# Mutating an antibody Fv against sporulation protein YqfC

Target, YqfC from Bacillota: MGDIMLKDLRTYILENEFKINILIGKIDIVNYIEIDHFDDTKIMVRYEKGLVVIKGENLTISKLLNDELLILGKIKSFEFK

Starting Fv: VH: EVQLVESGGGLVQPGGSLRLSCAASGFTFSSYSMHWVRQATGKGLEWVSGINTDGYTHYPDSVKGRFTISRENAKNSLYLQMNSLRAGDTAVYYCARARRGSLHYRGAMDVWGQGTTVTVSS VL: DIQMTQSPSTLSASVGDRVTITCRASQSVFELLAWYQQKPGKAPKLLIYKADILESGVPSRFSGSGSGTEFTLTISSLQPDDFATYYCKQSLRGYTFGQGTKVEIK

In silico complex, binder last:
């Protein structure tokens, strides 16, 4: 019983956690609160604890799901504010 | 009650300048992206400027370099400085508030003002 | 630039008719599509966002569908209050409105 409840809680936390998955040429942004800005060189993303500014070149949206955004392009920098 | 009220429209000669204002009330102004949208008589809607909560501004090519959007959060006010005006800028100018949230939501303009009329004529 | 093309430009209909308006994007805009209603002398009013979500207070006879490049607004049973001009708008890159569809009394 305790192990089952801990597994359920861990699954809930992981599913709801703000995440940025970074691959060469791709960024997957999960569980963001708000996208403040998006263009081909800059993305500004709000999450629970602040703002992330992502800079790049030729940024395009490859997939757009409920709380998940997959971006293609050349990624230059990230700044947590 | 959530409300947007535009002002500052009028008659101006080609090449002139005009500054539009939008007074916001009934919501936390600083938490919302804001936009200007114009409509010439008998024509469709045209987006002409936006400003997000961090002050980042965005413009279509048709007005880029001539129009400047700004905001004063302490005064719940949005502005549009229009320079080098042309006859083609003649329109009703609306102030609009964008929804907050994910990319799907923030593009929708859920509150609009009544509009202010700009006429560019000799 | 992403161009938005509506059809028809004008539509004549009677109270009770089912009305369908289409909107086509020049490239995929995913579900980043909103519909607005505008009556003469008034500001636009948001009807639908995210292609198919009804804004609070909008009657259920309005519905939206589509994704990518093709979208529809449907009024299941046209009412006197629905005679207006309707605009679609994309929000993927900047904002582009369709040219509008005027719904008139037949």
């Amino acid at each position: 019983m305790g192990d089952i409840m801990l597994k359920d809680l861990r699954t809930y936390i992981l599913e709801n956690e703000f995440k940025i998955n970074i691959l060469i040429g791709k960024i997957d942004i999960v569980n963001y609160i708000e996208i403040d800005h998006f263009d081909d060189t800059k993305i500004m993303v709000r999450y629970e604890k602040g703002l992330v500014v992502i800079k790049g070149e030729n940024l395009t949206i490859s997939k757009l799901l409920n709380d998940e955004l997959l971006i293609l392009g050349k990624i230059k920098s990230f700044e947590f504010k | 009650e959530v409300q947007l009220v535009e002002s500052g429209g009028g008659l101006v000669q080609p090449g002139g300048s005009l500054r539009l204002s939008c007074a916001a009330s009934g919501f936390t102004f600083s938490s919302y992206s804001m936009h200007w949208v114009r409509q010439a008589t008998g024509k469709g809607l045209e987006w002409v400027s936006g400003i997000n909560t961090d002050g980042y501004t965005h413009y279509p090519d048709s007005v880029k370099g001539r129009f400047t959007i700004s905001r004063e959060n302490a005064k719940n006010s949005l502005y549009l400085q229009m320079n080098s005006l042309r006859a083609g800028d003649t329109a009703v100018y609306y102030c609009a508030r964008a929804r907050r949230g994910s990319l799907h939501y923030r593009g929708a303009m859920d509150v609009w003002g009544q509009g202010t009329t700009v006429t560019v004529s000799s | 630039d992403i161009q938005m093309t509506q059809s028809p430009s004008t539509l004549s209909a009677s109270v009770g008719d089912r009305v369908t308006i289409t909107c086509r994007a020049s490239q995929s805009v995913f579900e980043l599509l909103a519909w607005y209603q505008q009556k003469p002398g008034k500001a636009p009013k948001l009807l639908i966002y995210k292609a198919d979500i009804l804004e609070s207070g909008v009657p259920s006879r309005f519905s939206g569908s589509g994704s990518g490049t093709e979208f529809t607004l449907t009024i299941s049973s046209l009412q006197p209050d629905d005679f207006a001009t309707y605009y679609c708008k994309q929000s993927l890159r900047g904002y582009t409105f369709g040219q509008g569809t005027k719904v008139e009394i037949k």

The site was mostly strand, mixing hydrophobic and charged side chains. Initially, CDR-H2 lay against D36, H37, D39, M44 and R46, CDR-H3 against Y32, E34, I35, L64 and L65, and the light chain against I61, S62, L64 and N66.

Binder residues carry H: or L:, numbered sequentially along each chain, and target residues have no prefix. All structures and outcomes here reflect a model's predictions rather than laboratory measurements.

## Step 1: H:H58F

H:H58F presumably made the binder far superior to the starting design. This CDR-H2 histidine had no steady contact, whereas phenylalanine packed against H37 and M44, which probably suited its nonpolar ring. The pose also shifted, adding a hydrogen bond from H:N52 to D36 and packing of H:Y56 on L51 and H:L103 on N66. The variant became the current lead.

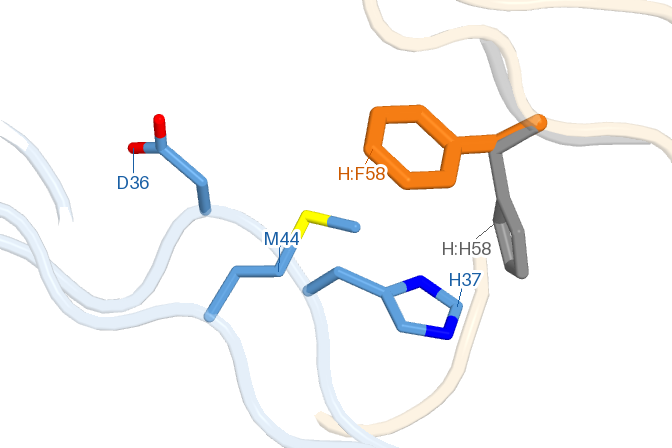
H:H58F near D36, H37 and M44, with the old binder overlaid on the new pose (old side chain gray, new orange, target residues blue). In every panel, a dashed line is a polar contact in that particular model; the discussion ignores those that don't recur across predictions.

## Step 2: L:L92P

Swapped into the current lead, L:L92P severely impaired predicted binding and was dropped. In CDR-L3, the leucine had rested against F38, but the variant could not be placed confidently. Proline may have both removed that hydrophobic contact and constrained the loop.

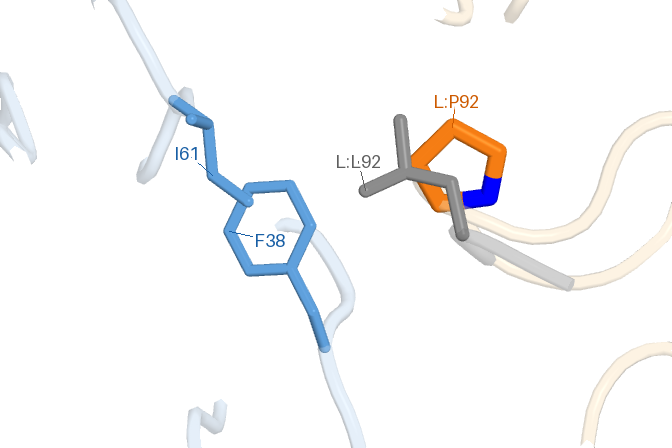
L:L92P with F38 and I61.

## Step 3: H:D54E

Per the model, binding after H:D54E moved neither up nor down, so aspartate stayed. Glutamate kept this CDR-H2 position's salt bridge to R46 and reached L51, but sat near the negative D36. Extra packing and repulsion may have cancelled out.

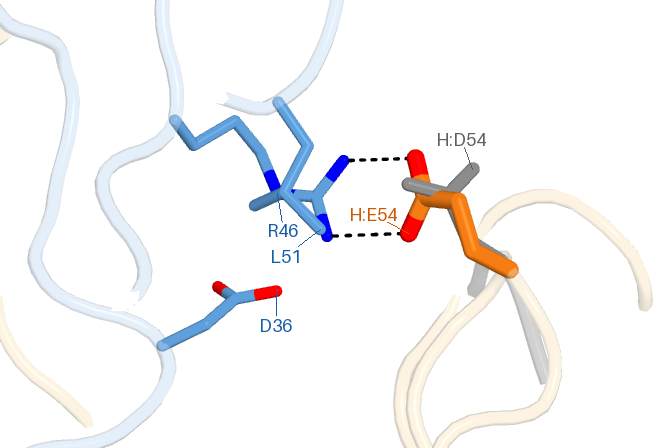
H:D54E with D36, R46 and L51.

## Step 4: H:F58Q

With H:F58Q, the binder was expected to hold the target much more loosely, and the lead stood. No reliable pose emerged. A flexible, polar amide was probably a poor substitute for the ring covering H37 and M44.

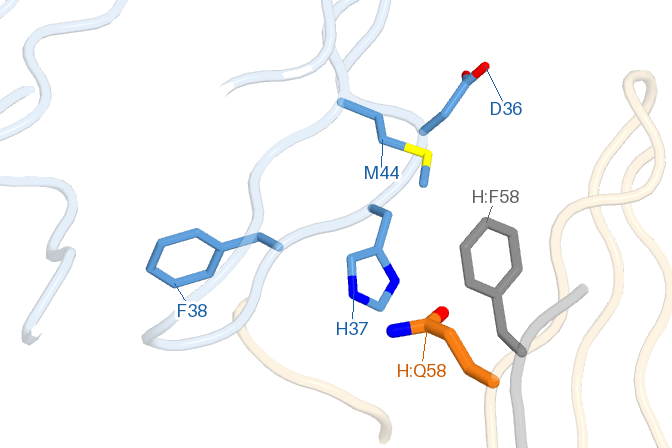
H:F58Q with D36, H37, F38 and M44.

## Step 5: H:N52D

H:N52D left the binder far inferior to the current lead in predicted binding and was discarded. In CDR-H2, asparagine had hydrogen-bonded to D36. Aspartate has nearly the same shape but lacks the donor group, and it likely repelled D36 instead.

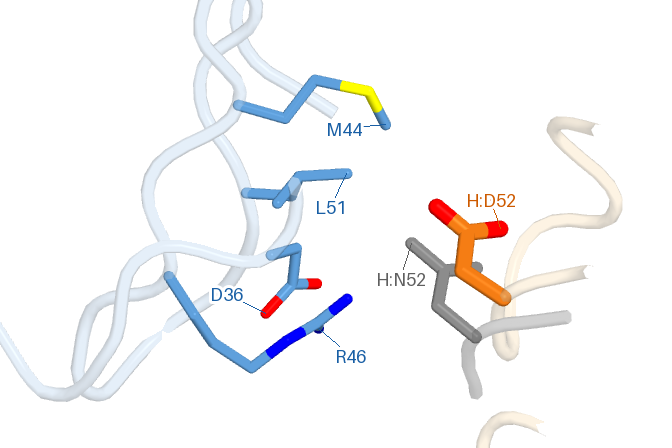
H:N52D with D36, M44, R46 and L51.

## Step 6: H:R100T

The H:R100T mutation boosted modelled binding and became the current lead. This CDR-H3 arginine had no persistent contact in the previous lead, and threonine only grazed E34. The gains were nearby: H:G101 made a backbone hydrogen bond to E34, while H:L103 paired backbone to backbone with I33 and traded packing on N66 for L64. Threonine may have let the loop settle along the target's strand.

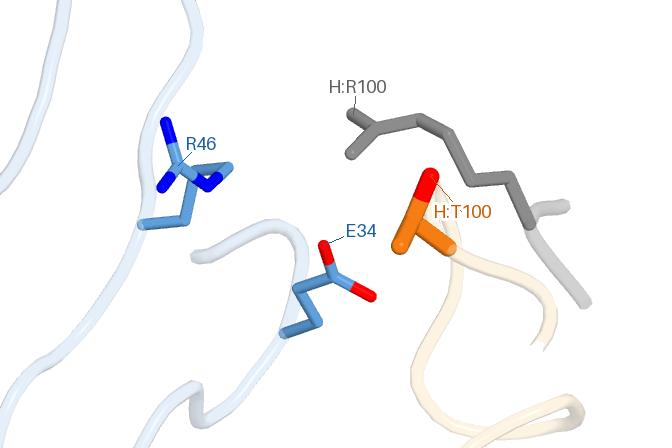
H:R100T with E34 and R46.

## Step 7: H:F58Y/H:S102D

Computed binding after H:F58Y/H:S102D moved downward, and neither mutation was kept. Tyrosine still covered H37 and M44. In CDR-H3, serine had brushed I33 and E34, and aspartate made a backbone hydrogen bond to E34, but L:K50 lost its bond to N66. The added hydroxyl or the extra acid near E34 could have been responsible.

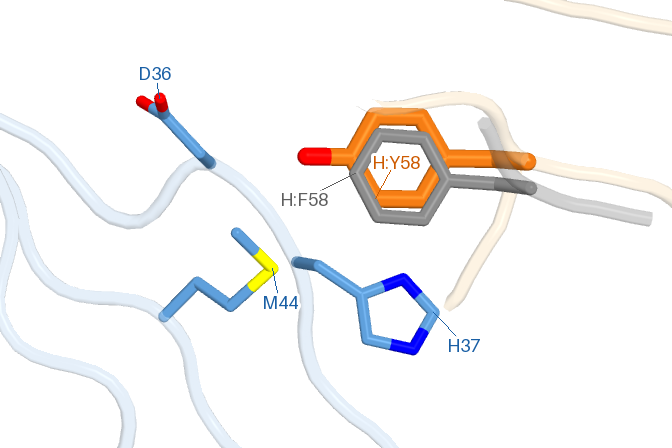
H:F58Y with D36, H37 and M44.

## Step 8: H:G101K

With H:G101K, the binder was predicted to bind about as before, so glycine stayed. The backbone hydrogen bond to E34 disappeared, and lysine lay against the likewise positive R46. A new salt bridge from H:R106 to E34 may have offset those costs.

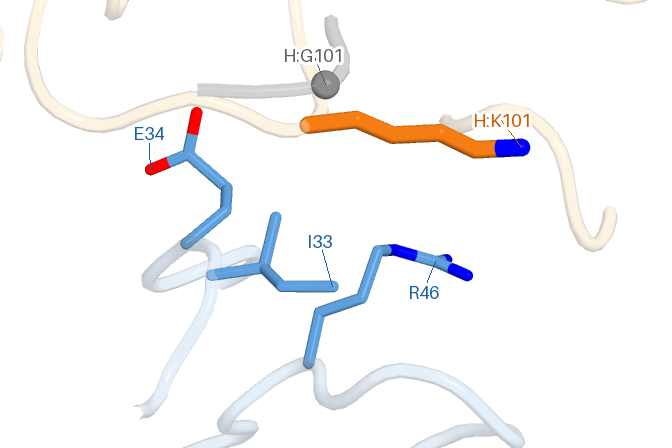
H:G101K with I33, E34 and R46.

## Step 9: H:Y56G

H:Y56G presumably made the binder much weaker than the current lead, and it was set aside. The CDR-H2 tyrosine had spanned M44, L51 and K81, while glycine held no steady contact. Also lost were the H:N52 bond to D36 and the packing of H:F58 on M44 and L:R93 on D40, suggesting that the ring supported the wider interface.

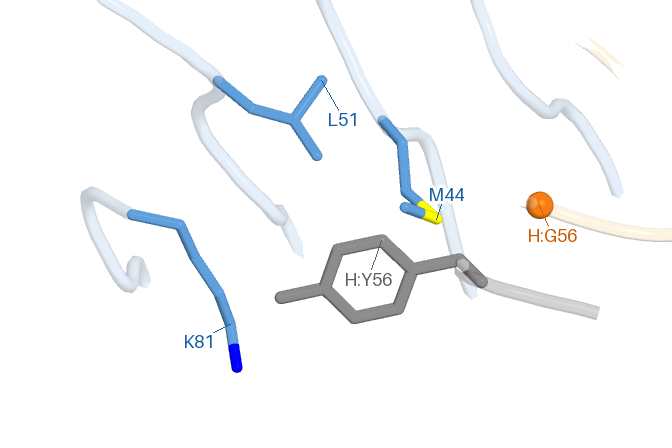
H:Y56G with M44, L51 and K81.

## Step 10: H:Y56S

Introducing H:Y56S impaired predicted binding, though less than glycine had, and tyrosine was retained. Serine only skimmed M44. H:N52 again lost D36 and H:F58 lost M44, although H:R106 gained a salt bridge to E34. Both small replacements pointed to a need for bulk here.

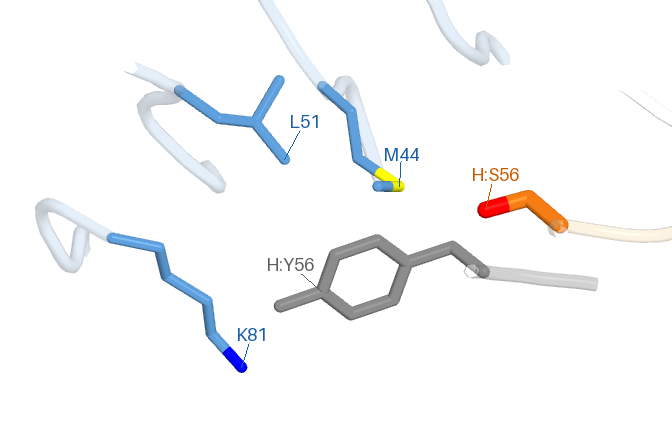
H:Y56S with M44, L51 and K81.

## Step 11: H:S102T/L:L92K

Per the model, binding fell steeply after H:S102T/L:L92K, leaving the lead unchanged. The original residues had lightly touched I33 and E34 (H:S102) and packed on F38 (L:L92), and the variant had no dependable pose. Putting a charge against F38 was a plausible cause, but threonine's share was unknown.

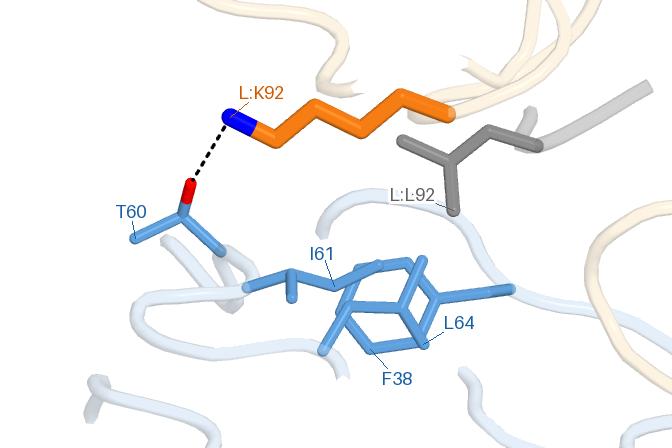
L:L92K with F38, T60, I61 and L64.

## Step 12: H:N52I/L:F30Y

The H:N52I/L:F30Y variant was expected to bind far more loosely and was not adopted. Its placement was uncertain. Isoleucine could not supply the hydrogen bond to D36, and tyrosine added a hydroxyl where the CDR-L1 phenylalanine had fitted against I61, S62, K63 and L64. Either could have mattered.

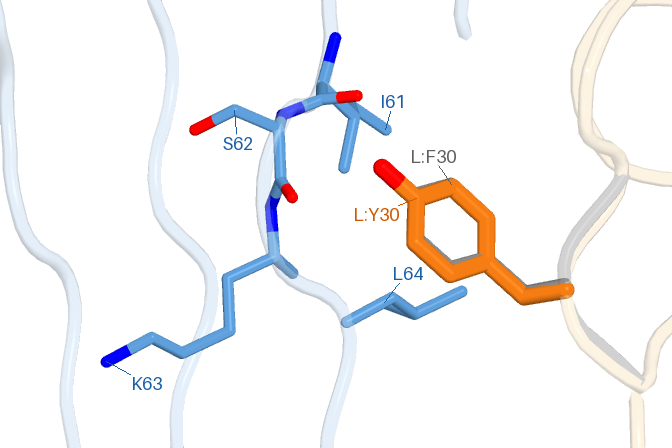
L:F30Y with I61, S62, K63 and L64, the variant overlaid on the earlier design's pose.

## Step 13: H:T100S/H:R106T

H:T100S/H:R106T made the binder inferior to the current lead in computed binding, and the pair was dropped. H:T100 had grazed E34, and H:R106 had packed on I35 and hydrogen-bonded to the backbone of I35 and D36. Neither replacement kept a steady contact.

CDR-H3 seemed to rearrange: H:G101 lost E34, H:L103 lost Y32, and backbone pairing with I33 passed from H:L103 to H:Y105. New contacts from H:T53 to R46 and H:D54 to L51 apparently did not compensate.

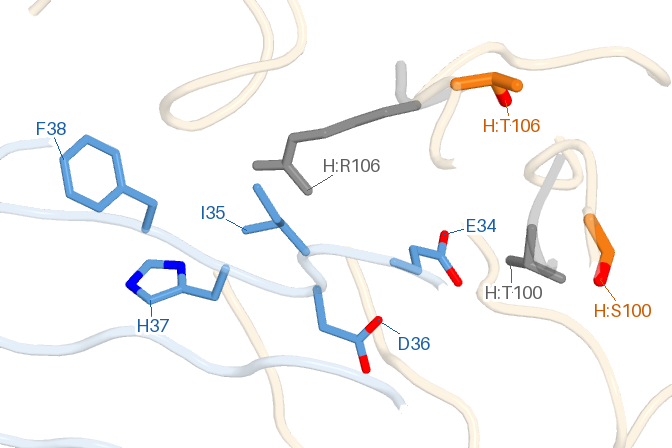
H:T100S/H:R106T with E34, I35, D36, H37 and F38.

## Step 14: L:L92Q

Placed in the current lead, L:L92Q sharply reduced modelled binding, so leucine stayed. As with the proline and lysine variants, no convincing pose was found. Glutamine is close to leucine in size, which suggested that F38 needed a nonpolar partner as well as a good fit.

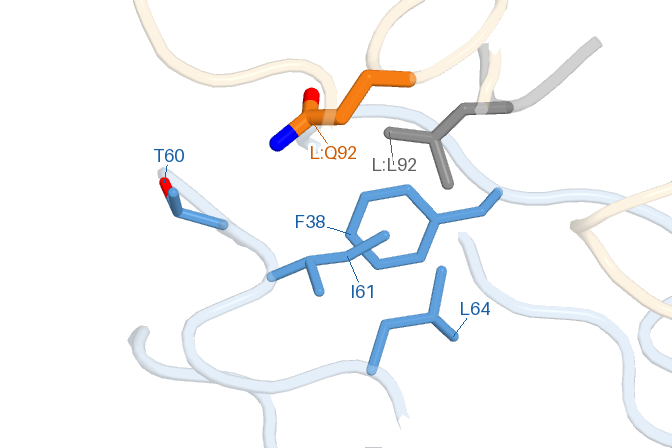
L:L92Q with F38, T60, I61 and L64.

## Step 15: H:D54Q/H:R106F

Predicted binding went far down after H:D54Q/H:R106F, and both mutations were discarded. Glutamine removed the charge near D36 but gave up the salt bridge, scarcely reaching R46. Phenylalanine preserved packing on I35 without arginine's hydrogen bonds to the target backbone. The two polar losses probably mattered, in unknown proportions.

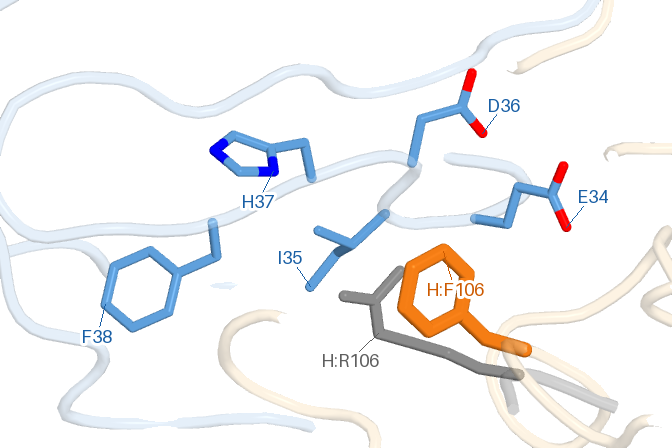
H:R106F with E34, I35, D36, H37 and F38.

## Step 16: L:R93N

With L:R93N, the binder was expected to bind more loosely, and the lead stood. The CDR-L3 arginine had lain along F38, D39 and D40, while asparagine reached only the first two. Losing length and positive charge beside two aspartates may have hurt, although arginine had shown no salt bridge.

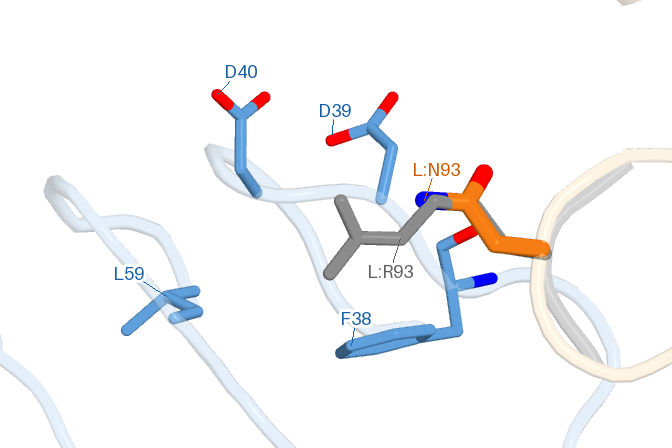
L:R93N with F38, D39, D40 and L59.

## Step 17: H:L103I/L:R93K

H:L103I/L:R93K presumably made the binder superior to the current lead, and both mutations were kept. Isoleucine retained leucine's packing on Y32, I35 and L64 and its backbone bond with I33, and added packing on E34. Its beta branch may have suited the strand-like pairing. Lysine, like asparagine, contacted only F38 and D39, but it preserved the positive charge. Neither mutation was tried alone, so the credit could not be divided.

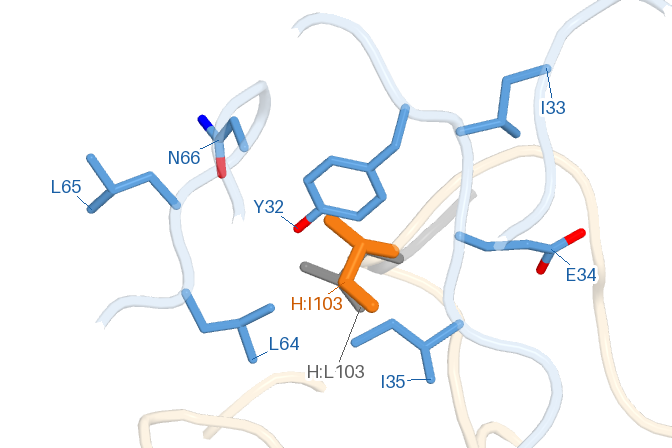
H:L103I with Y32, I33, E34, I35 and L64.

## The resulting design

The best design overall carried H:H58F/H:R100T/H:L103I/L:R93K. It was predicted to bind far better than the start, with a confidently modelled interface.

Final Fv: VH: EVQLVESGGGLVQPGGSLRLSCAASGFTFSSYSMHWVRQATGKGLEWVSGINTDGYTFYPDSVKGRFTISRENAKNSLYLQMNSLRAGDTAVYYCARARTGSIHYRGAMDVWGQGTTVTVSS VL: DIQMTQSPSTLSASVGDRVTITCRASQSVFELLAWYQQKPGKAPKLLIYKADILESGVPSRFSGSGSGTEFTLTISSLQPDDFATYYCKQSLKGYTFGQGTKVEIK

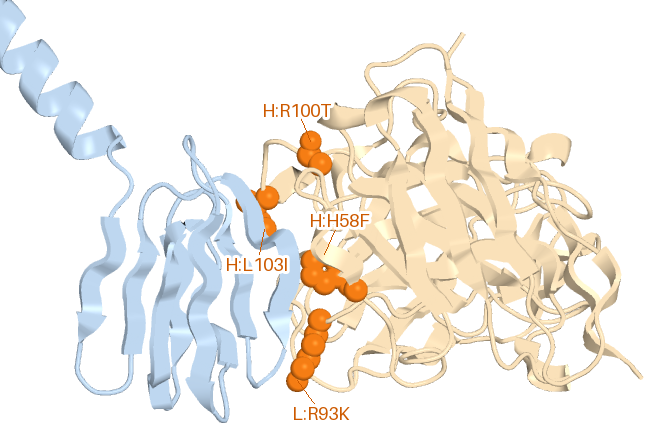
The whole final complex, with the target pale blue, the binder pale orange and side chains that differ from the start as orange spheres.

## What YqfC wanted from a binder

The predictions favored large rings at H:56 and H:58 over M44, L51 and H37, and leucine at L:92 against F38. Around these, they favored a neutral hydrogen-bond donor at H:52 for D36 and an acid of either length at H:54 for R46.

Along the I33–D36 strand, the preferred CDR-H3 had threonine at H:100 and a branched hydrophobic residue at H:103. Evidence from paired mutations also supported arginine at H:106 for backbone hydrogen bonds, phenylalanine at L:30 against I61–L64, and a positive side chain at L:93 near D39.

The changes to avoid, according to the model, were an acid at H:52, small residues at H:56, glutamine at H:58, and proline or polar residues at L:92.